# Side-chain choices in a minibinder against a tautomerase family protein

A glutamine in a target loop was the most distinctive residue of this site, a focus of hydrogen bonding beside a helix rich in acidic side chains. The target was a tautomerase family protein from Pseudomonas nitroreducens, and its partner was a helical minibinder of 93 residues. All structures and binding effects here were computed, and only experiments could confirm them.

Target sequence: MPTVRISLRKGKQPQYLHELADTVYDAMHEAFNVPEGDQFVMIHQHEPEEFIYNRGYLGGPRSDDFVLIAITIGRPRDAQTKQALYRHLNALLGERLGIASEDVMVQITSSEADDWSFGGGRMGVMTRPDAVSAS

Starting binder: SKEYERLAERFAKGNRAYVRAAGKNDPSLPSVNSEEGNRIFLTFRRLTQEYYRLRRKYKKSDDPEERRRLAEEMIPILKKLLKILREDYGIDV

Predicted structure:
């Protein structure tokens, strides 16, 4: 159920971008029990003048490889579950893509089941009552 | 299995090199816009995703027989991935 928006500087080849998206999905699958194949990831690539970020505020140093990962989840999660995601996602991105730990910024926005329509103008809870939102 | 563990370590190293090359826009990687380059890329991505799916199950399992079965299933996938890295992407690990 979650959607993911990933913002970074333009200049990576598609192989990098797909690995980035797949790694974020794997981290959510493992930490949030997102169902197998439930991947909604959008990648926003920016020219340098369109992606302005502080290099050291509350973290850093941030490099030109800095990535912002904005996750919208279908229901609130507790702090321990979110902390597990932050740690796991950071570890996987470092392991698989070599992204420095301080180059990964994550924002989670929580929503409720009635904030979603997956198609046909139908509210999410009304179309699949037996579906479990792990997001 | 010792064979699974050796292949898994080699793949992790090779995949990291592959992703690093893509991140630096290394021109030695085949373009994904050509028919052959796209076919290789989609095959490599599909096999990598299947490997990670099986690896997750392997890491969660406490059953020695299930772990043995999963390791045996992952070995041929890892061999294919390592072959693609070496022959198509020029990454020999």
């Amino acid at each position: 159920m979650p959607t993911v928006r990933i913002s970074l500087r333009k200049g990576k080849q598609p192989q990098y971008l797909h690995e980035l998206a797949d790694t974020v999905y794997d981290a959510m699958h493992e930490a949030f029990n997102v169902p197998e194949g439930d991947q909604f990831v959008m990648i926003h690539q920016h020219e340098p003048e369109e992606f302005i970020y502080n290099r050291g505020y509350l973290g850093g140093p941030r490099s030109d490889d800095f990535v912002l990962i904005a996750i919208t989840i279908g229901r609130p999660r507790d702090a321990q579950t979110k902390q597990a995601l932050y740690r796991h996602l950071n570890a996987l991105l470092g392991e698989r893509l070599g992204i420095a730990s301080e180059d990964v910024m994550v924002q989670i926005t929580s929503s409720e089941a009635d904030d979603w329509s997956f198609g046909g103008g139908r509210m999410g809870v009304m179309t699949r009552p037996d579906a479990v939102s792990a997001s | 299995s010792k064979e699974y563990e050796r292949l898994a370590e080699r793949f992790a190293k090779g995949n990291r090199a592959y992703v690093r090359a893509a991140g630096k826009n290394d021109p030695s990687l085949p373009s994904v816009n050509s028919e052959e380059g796209n076919r290789i890329f989609l095959t490599f991505r599909r096999l990598t995703q299947e490997y990670y799916r099986l690896r997750r199950k392997y890491k969660k399992s406490d059953d020695p027989e299930e772990r043995r079965r999963l390791a045996e299933e992952m070995i041929p996938i890892l061999k294919k991935l390592l072959k693609i890295l070496r022959e198509d992407y020029g990454i020999d690990v």

The binder's first helix and the following loop lay against that glutamine, target Q13, and its neighbors. Its second helix faced the target's H18 and the acidic D22, D26 and E30. Each candidate was built from, and compared with, the current lead, initially the starting binder.

## Q49R

Binder Q49, in the second helix, donated a hydrogen bond to target D22. The predicted affinity conferred by Q49R exceeded that of the starting design, making this candidate the current lead. The arginine packed against target D22 and formed a salt bridge with target D26. Charge pairing probably outweighed both its proximity to the positive target R96 and the loss of a backbone hydrogen bond from binder P30 to target Q15.

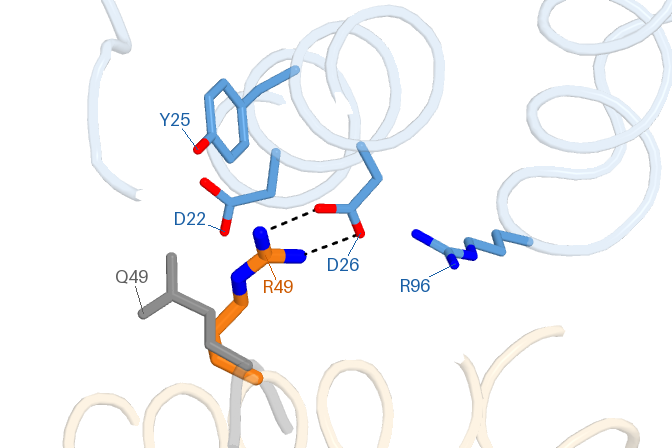
Q49R, with the old side chain in gray, the new one in orange, and target D22, Y25, D26 and R96 in blue. Only one of the repeated predictions is pictured each time, with dashes for its possible hydrogen bonds; the text follows the consensus of the predictions, so the two can differ.

## N25L

Binder N25, in the loop, packed against target Q13 and hydrogen-bonded to it. For the N25L variant, the computed strength of binding persisted, and the lead stayed unchanged. Leucine rested against target G11 instead. New backbone hydrogen bonds, from binder A21 and G23 to target Q13 and K12, may have offset the lost polar contact.

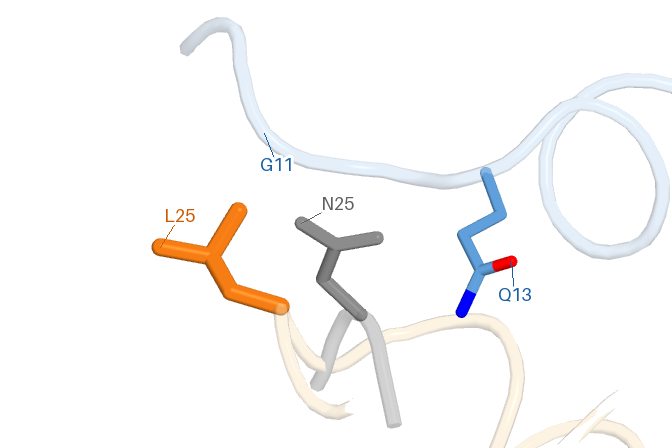
N25L near target G11 and Q13.

## R56M

Binder R56, in the second helix, lay against target H29 and E30 and formed salt bridges with E30 and E36. With R56M, the binder appeared in the model to bind just as tightly, and the mutation was not kept. Methionine preserved the packing without the charge, suggesting that these salt bridges added little.

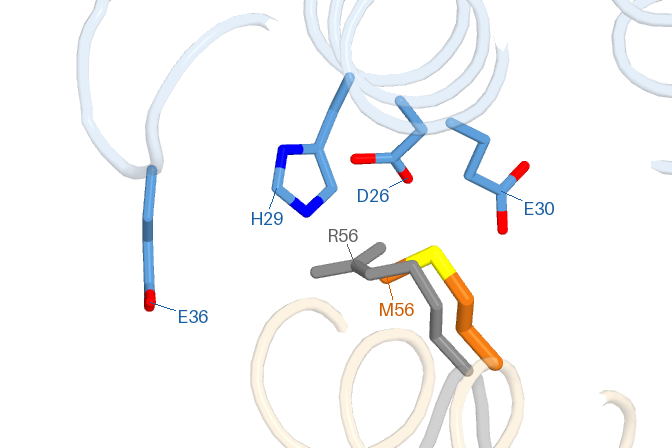
R56M beside target D26, H29, E30 and E36.

## K83R

Binder K83, in the third helix, had no lasting contact with the target. K83R was predicted to be on par with the current lead and was set aside. Arginine stayed clear of the target too, so the swap presumably left the interface undisturbed.

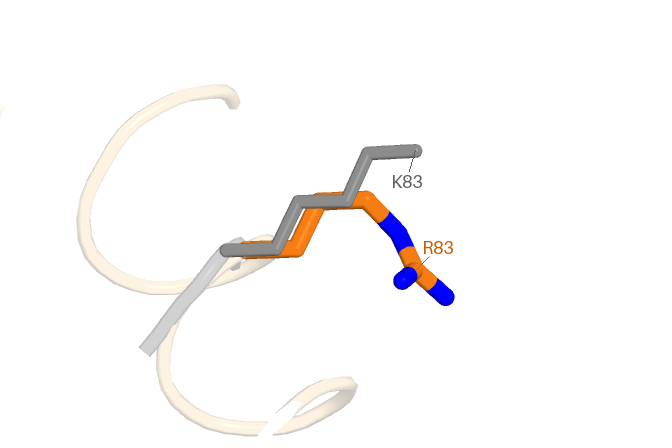
K83R, with no target residue near enough to draw.

## V19N

Binder V19, in the first helix, nestled against target Y16, E19 and L97. The V19N variant probably bound better, by the prediction, and became the current lead. Asparagine kept the packing against target E19 and L97 and added a hydrogen bond to the backbone of target R96. Binder R20 also reached target G98, and binder G23 made a backbone hydrogen bond to target K12, while binder N15 lost its bond to target E19. A small amide apparently suited this spot because it could both pack and engage the backbone.

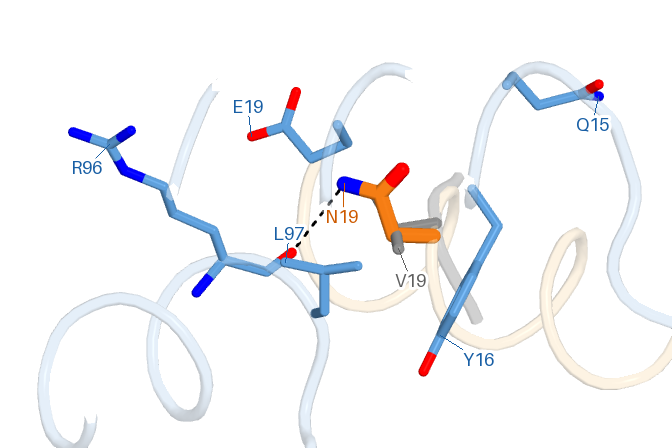
V19N among target Q15, Y16, E19, R96 and L97.

## N25G/Y52F

Binder N25 was hydrogen-bonded to target Q13, while binder Y52, in the second helix, leaned on target R96. Built from the current lead, N25G/Y52F was predicted to be the weaker binder and was dropped. Phenylalanine still met target R96, but glycine only grazed target G11 and Q13. A looser loop or the missing tyrosine hydroxyl could have been responsible, and the pair could not distinguish them.

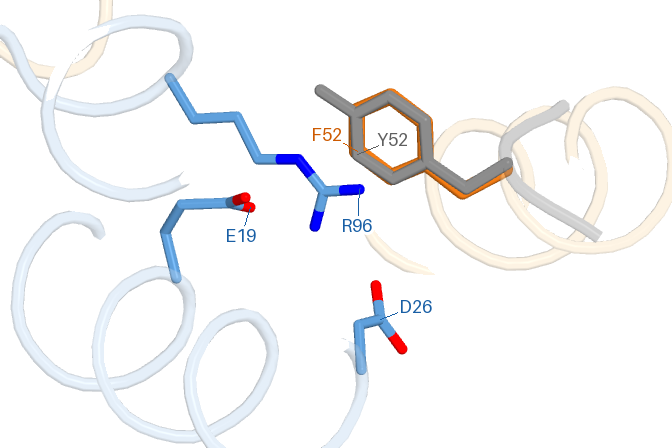
Y52F with target E19, D26 and R96.

## L29F/R49S

Binder L29, in the loop, only brushed target Q13 and Q15, whereas binder R49 packed against target D22 and paired with target D26. The modelled affinity of L29F/R49S trailed that of the current lead by a wide margin, so neither mutation was retained. Phenylalanine settled against target Q15, but serine made no stable contact. Leaving the acidic patch was a plausible cost, although the bulkier loop residue may have contributed.

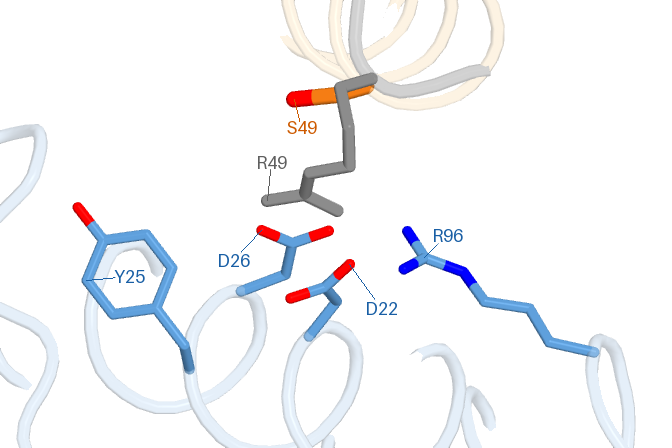
R49S with target D22, Y25, D26 and R96.

## R45N

Binder R45, in the second helix, formed a salt bridge with target D22. For the R45N variant, the predicted strength of binding shrank, and the lead stood. Asparagine scarcely reached target D22, probably being too short and lacking a positive charge to complement the acidic surface.

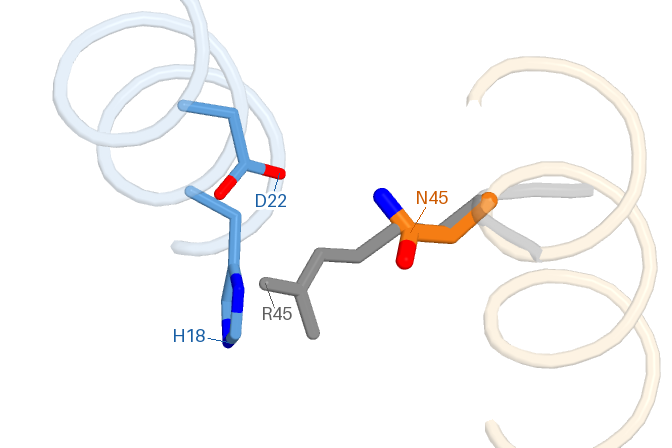
R45N near target H18 and D22.

## N15F

Binder N15, in the first helix, by now only skimmed target E19 and R96. With N15F, the binder appeared to bind just as tightly in the prediction, leaving the lead in place. The ring packed against both residues, but binder R16, R20 and R55 lost contacts around target E95, R96 and G98. Gains and losses may have cancelled.

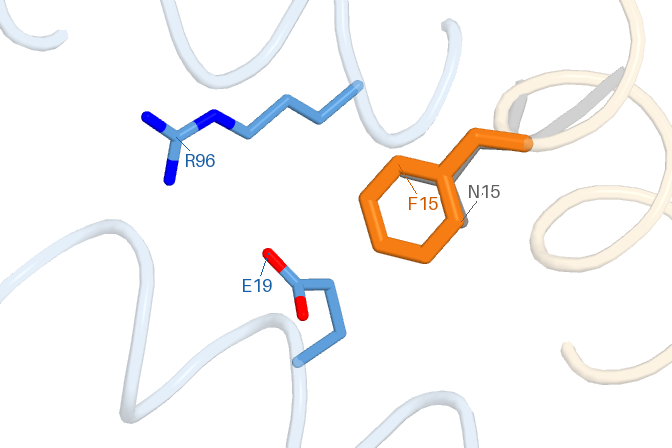
N15F beside target E19 and R96.

## R55K

Binder R55, in the second helix, made a salt bridge with target E95. R55K was predicted to be roughly level with the current lead and was not adopted. Lysine held no persistent target contact, which suggested that the bridge was dispensable. Surface ion pairs often give little net benefit because water competes for both partners.

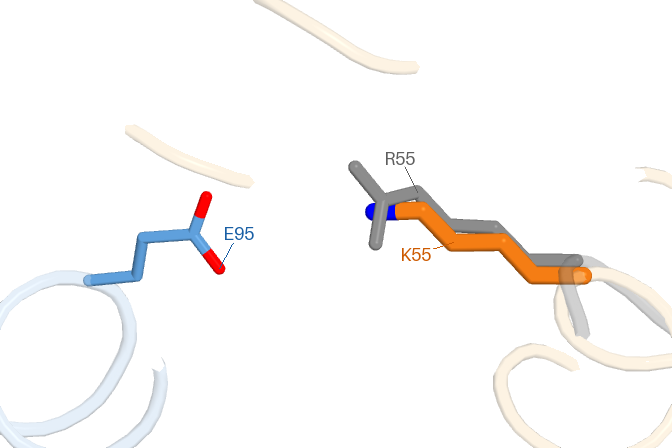
R55K near target E95.

## R16Y/N25Y

Binder R16, in the first helix, hydrogen-bonded to the backbone of target E95 and lay along R96 and G98, while binder N25 bonded to target Q13. The R16Y/N25Y variant was expected to bind worse and was discarded. Binder Y16 touched only target G98, and binder Y25 spread over target G11, K12 and Q13. Both positions had traded hydrogen bonding for ring packing, apparently a poor exchange, though neither mutation could be blamed alone.

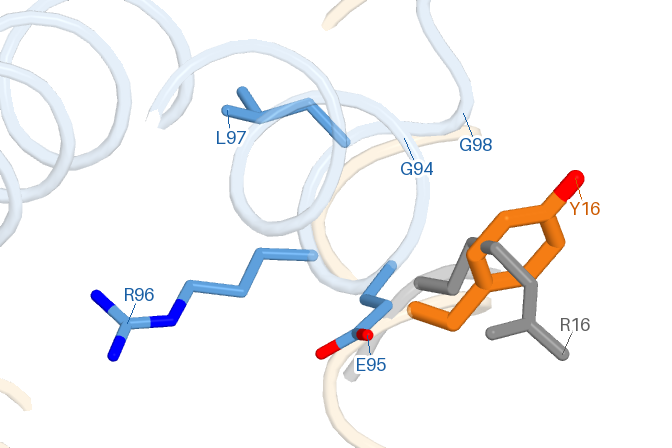
R16Y beside target G94, E95, R96, L97 and G98.

## R45A

Binder R45 still paired with target D22. Made from the current lead, R45A was predicted to be much the weaker binder and was rejected. Alanine touched target H18 but left D22, and binder N25 and R55 lost contacts with target Q13 and E95. As with asparagine, a short, neutral side chain seemed ill suited to this position.

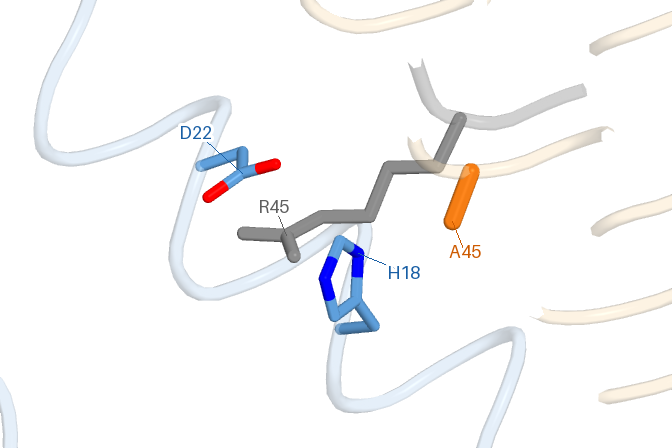
R45A near target H18 and D22.

## G23E

Binder G23, in the first helix, made a backbone hydrogen bond to target K12. The computed affinity conferred by G23E fell far below that of the current lead, which was retained. Glutamate pressed against target K12 and Y16, lost the backbone bond and approached the negative target D65. Crowding and charge repulsion probably both counted against it.

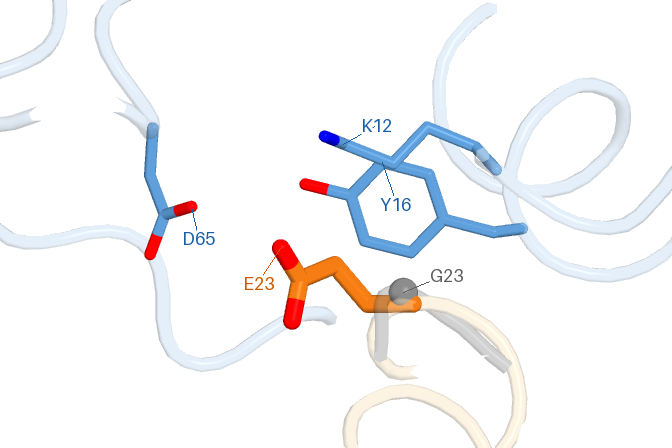
G23E among target K12, Y16 and D65.

## D26F

Binder D26, in the loop, hydrogen-bonded through its backbone to target Q13. For the D26F variant, the predicted strength of binding shrank sharply, and the mutation was abandoned. The backbone bond survived, so the contacts did not explain the result. Aspartate often stabilizes turns and may have helped shape this loop.

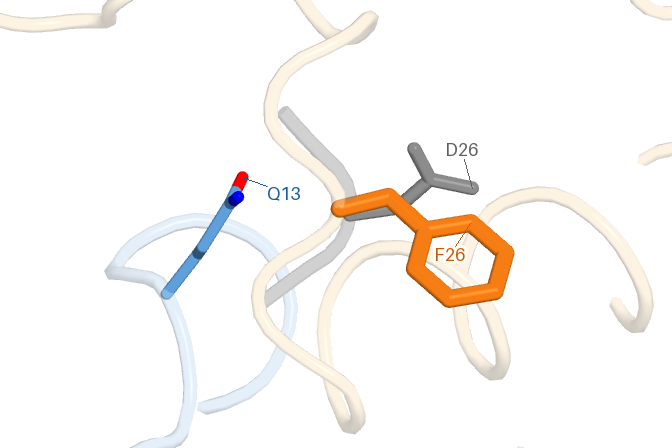
Binder mutation D26F beside target Q13.

## F41W/R45K

In the second helix, binder F41 rested on target Q15 and H18, and binder R45 formed its salt bridge with target D22. With F41W/R45K, the binder appeared to bind more tightly in the model, and this candidate became the current lead.

The larger tryptophan ring extended the packing to target P14. Lysine lay against target H18 without bridging to D22, so that bridge was not indispensable in this setting. Unlike asparagine or alanine, lysine kept length and positive charge near the acidic patch, which may have mattered. Neither mutation was tried alone, so the credit belonged to the pair.

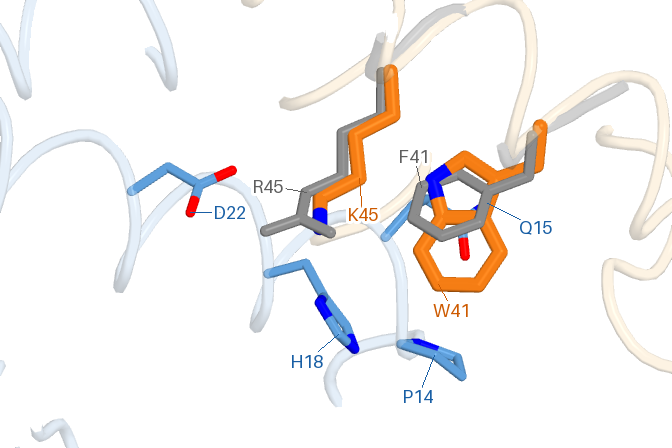
F41W/R45K with target P14, Q15, H18 and D22.

## R49Q

Binder R49 now formed salt bridges with both D22 and D26 of the target. R49Q, restoring the original residue, was predicted to be a poorer binder than the current lead, so arginine stayed. Glutamine offered only a hydrogen bond to target D22. Together with the earlier substitutions here, this pointed to a preference for a long, positive side chain.

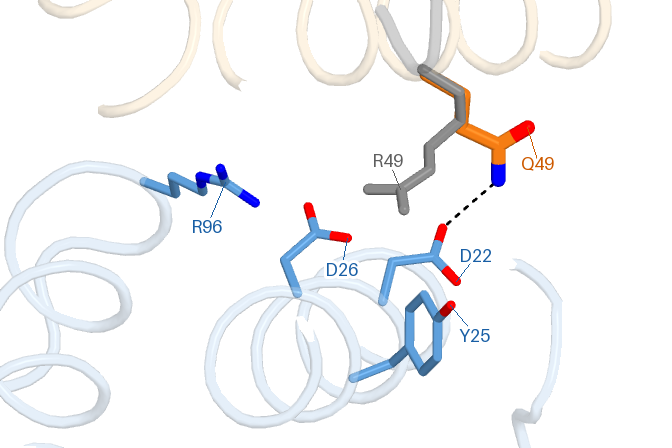
R49Q with target D22, Y25, D26 and R96.

## Y52E

Binder Y52 lay against target R96. The Y52E variant probably bound worse, according to the calculation, and was not carried forward. Glutamate kept contact with target R96 and gained a salt bridge to it, but sat close to the like charge of target D26. Binder R20 also lost its hydrogen bond to target G98. Repulsion and the loss of the ring may have outweighed the new ion pair.

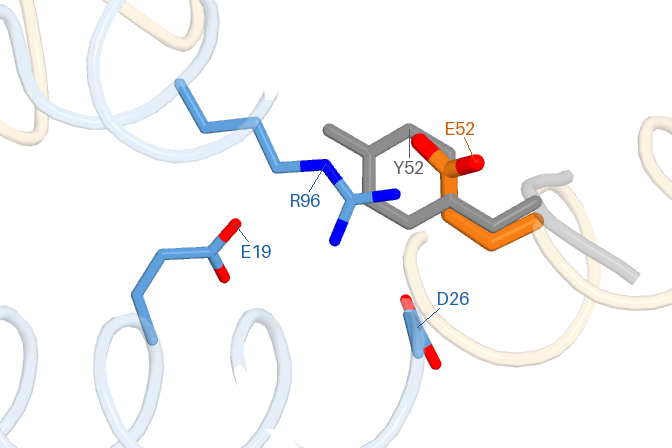
Y52E among target E19, D26 and R96.

## R20D

Binder R20, in the first helix, packed against target G98 and hydrogen-bonded to its backbone. Derived from the current lead, R20D was the weaker binder in the prediction and was set aside. Aspartate lost touch with the target, and binder R16 shifted its hydrogen bond from the backbone of target E95 to that of G94. Carbonyls at the end of a helix welcome positive hydrogen-bond donors, a role a short acid could hardly fill.

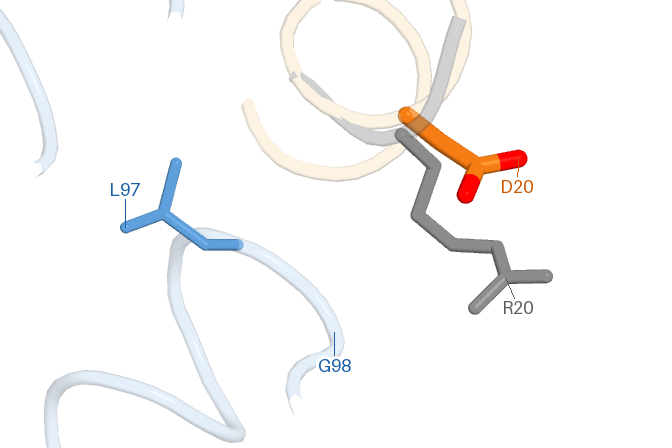
R20D near target L97 and G98.

## R16E/R20K

Binder R16 and R20 together covered target E95, R96 and G98, each bonding to the backbone. The predicted affinity of R16E/R20K trailed far behind that of the current lead, which remained in place. Neither new side chain kept a stable target contact. Charge reversal at binder position 16 was a likely cost, but lysine's shorter reach and smaller hydrogen-bonding group may also have mattered.

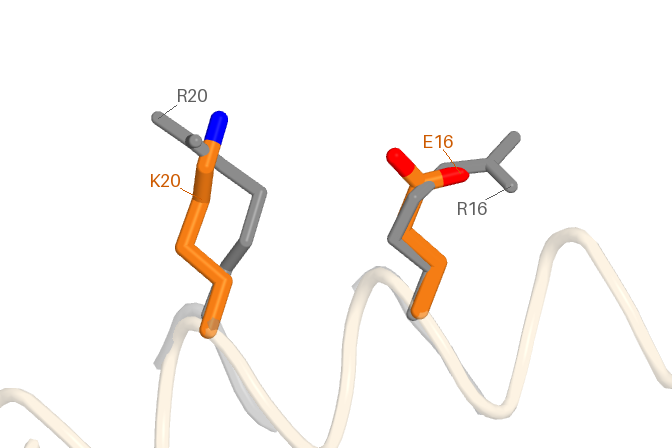
R16E/R20K, with the old binder overlaid on the new pose and no target residue near enough to draw.

## The resulting design

The best design overall carried V19N/F41W/R45K/Q49R. It was predicted to bind far better than the starting binder, and its interface was modelled with confidence.

Final binder: SKEYERLAERFAKGNRAYNRAAGKNDPSLPSVNSEEGNRIWLTFKRLTREYYRLRRKYKKSDDPEERRRLAEEMIPILKKLLKILREDYGIDV

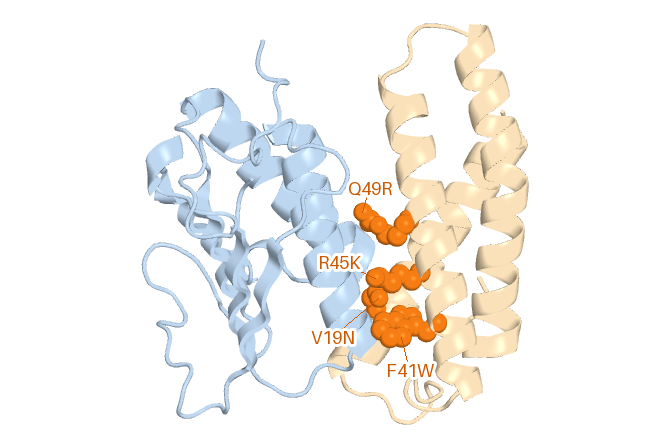
The whole final complex, with the target in pale blue, the binder in pale orange and the side chains that differ from the start as orange spheres.

## What this target wanted from a binder

The predictions favored hydrogen-bond donors facing the target's backbone from E95 to G98, supplied by binder R16, N19 and R20. At the acidic target D22 and D26, they favored arginine at binder position 49. Nearby, they preferred a long, positive residue at binder position 45, with lysine and W41 together covering target P14, Q15 and H18. Against target R96, tyrosine at binder position 52 fared better than glutamate.

Around target K12 and Q13, the predictions favored a close backbone fit through binder A22, G23 and D26, keeping the glycine and aspartate. Binder positions 15, 25, 55 and 56 each tolerated a single substitution without a predicted gain. The changes to avoid were short, neutral residues at binder positions 45 and 49, acids at 20, 23, 52 and probably 16, and a bulky aromatic ring at 26.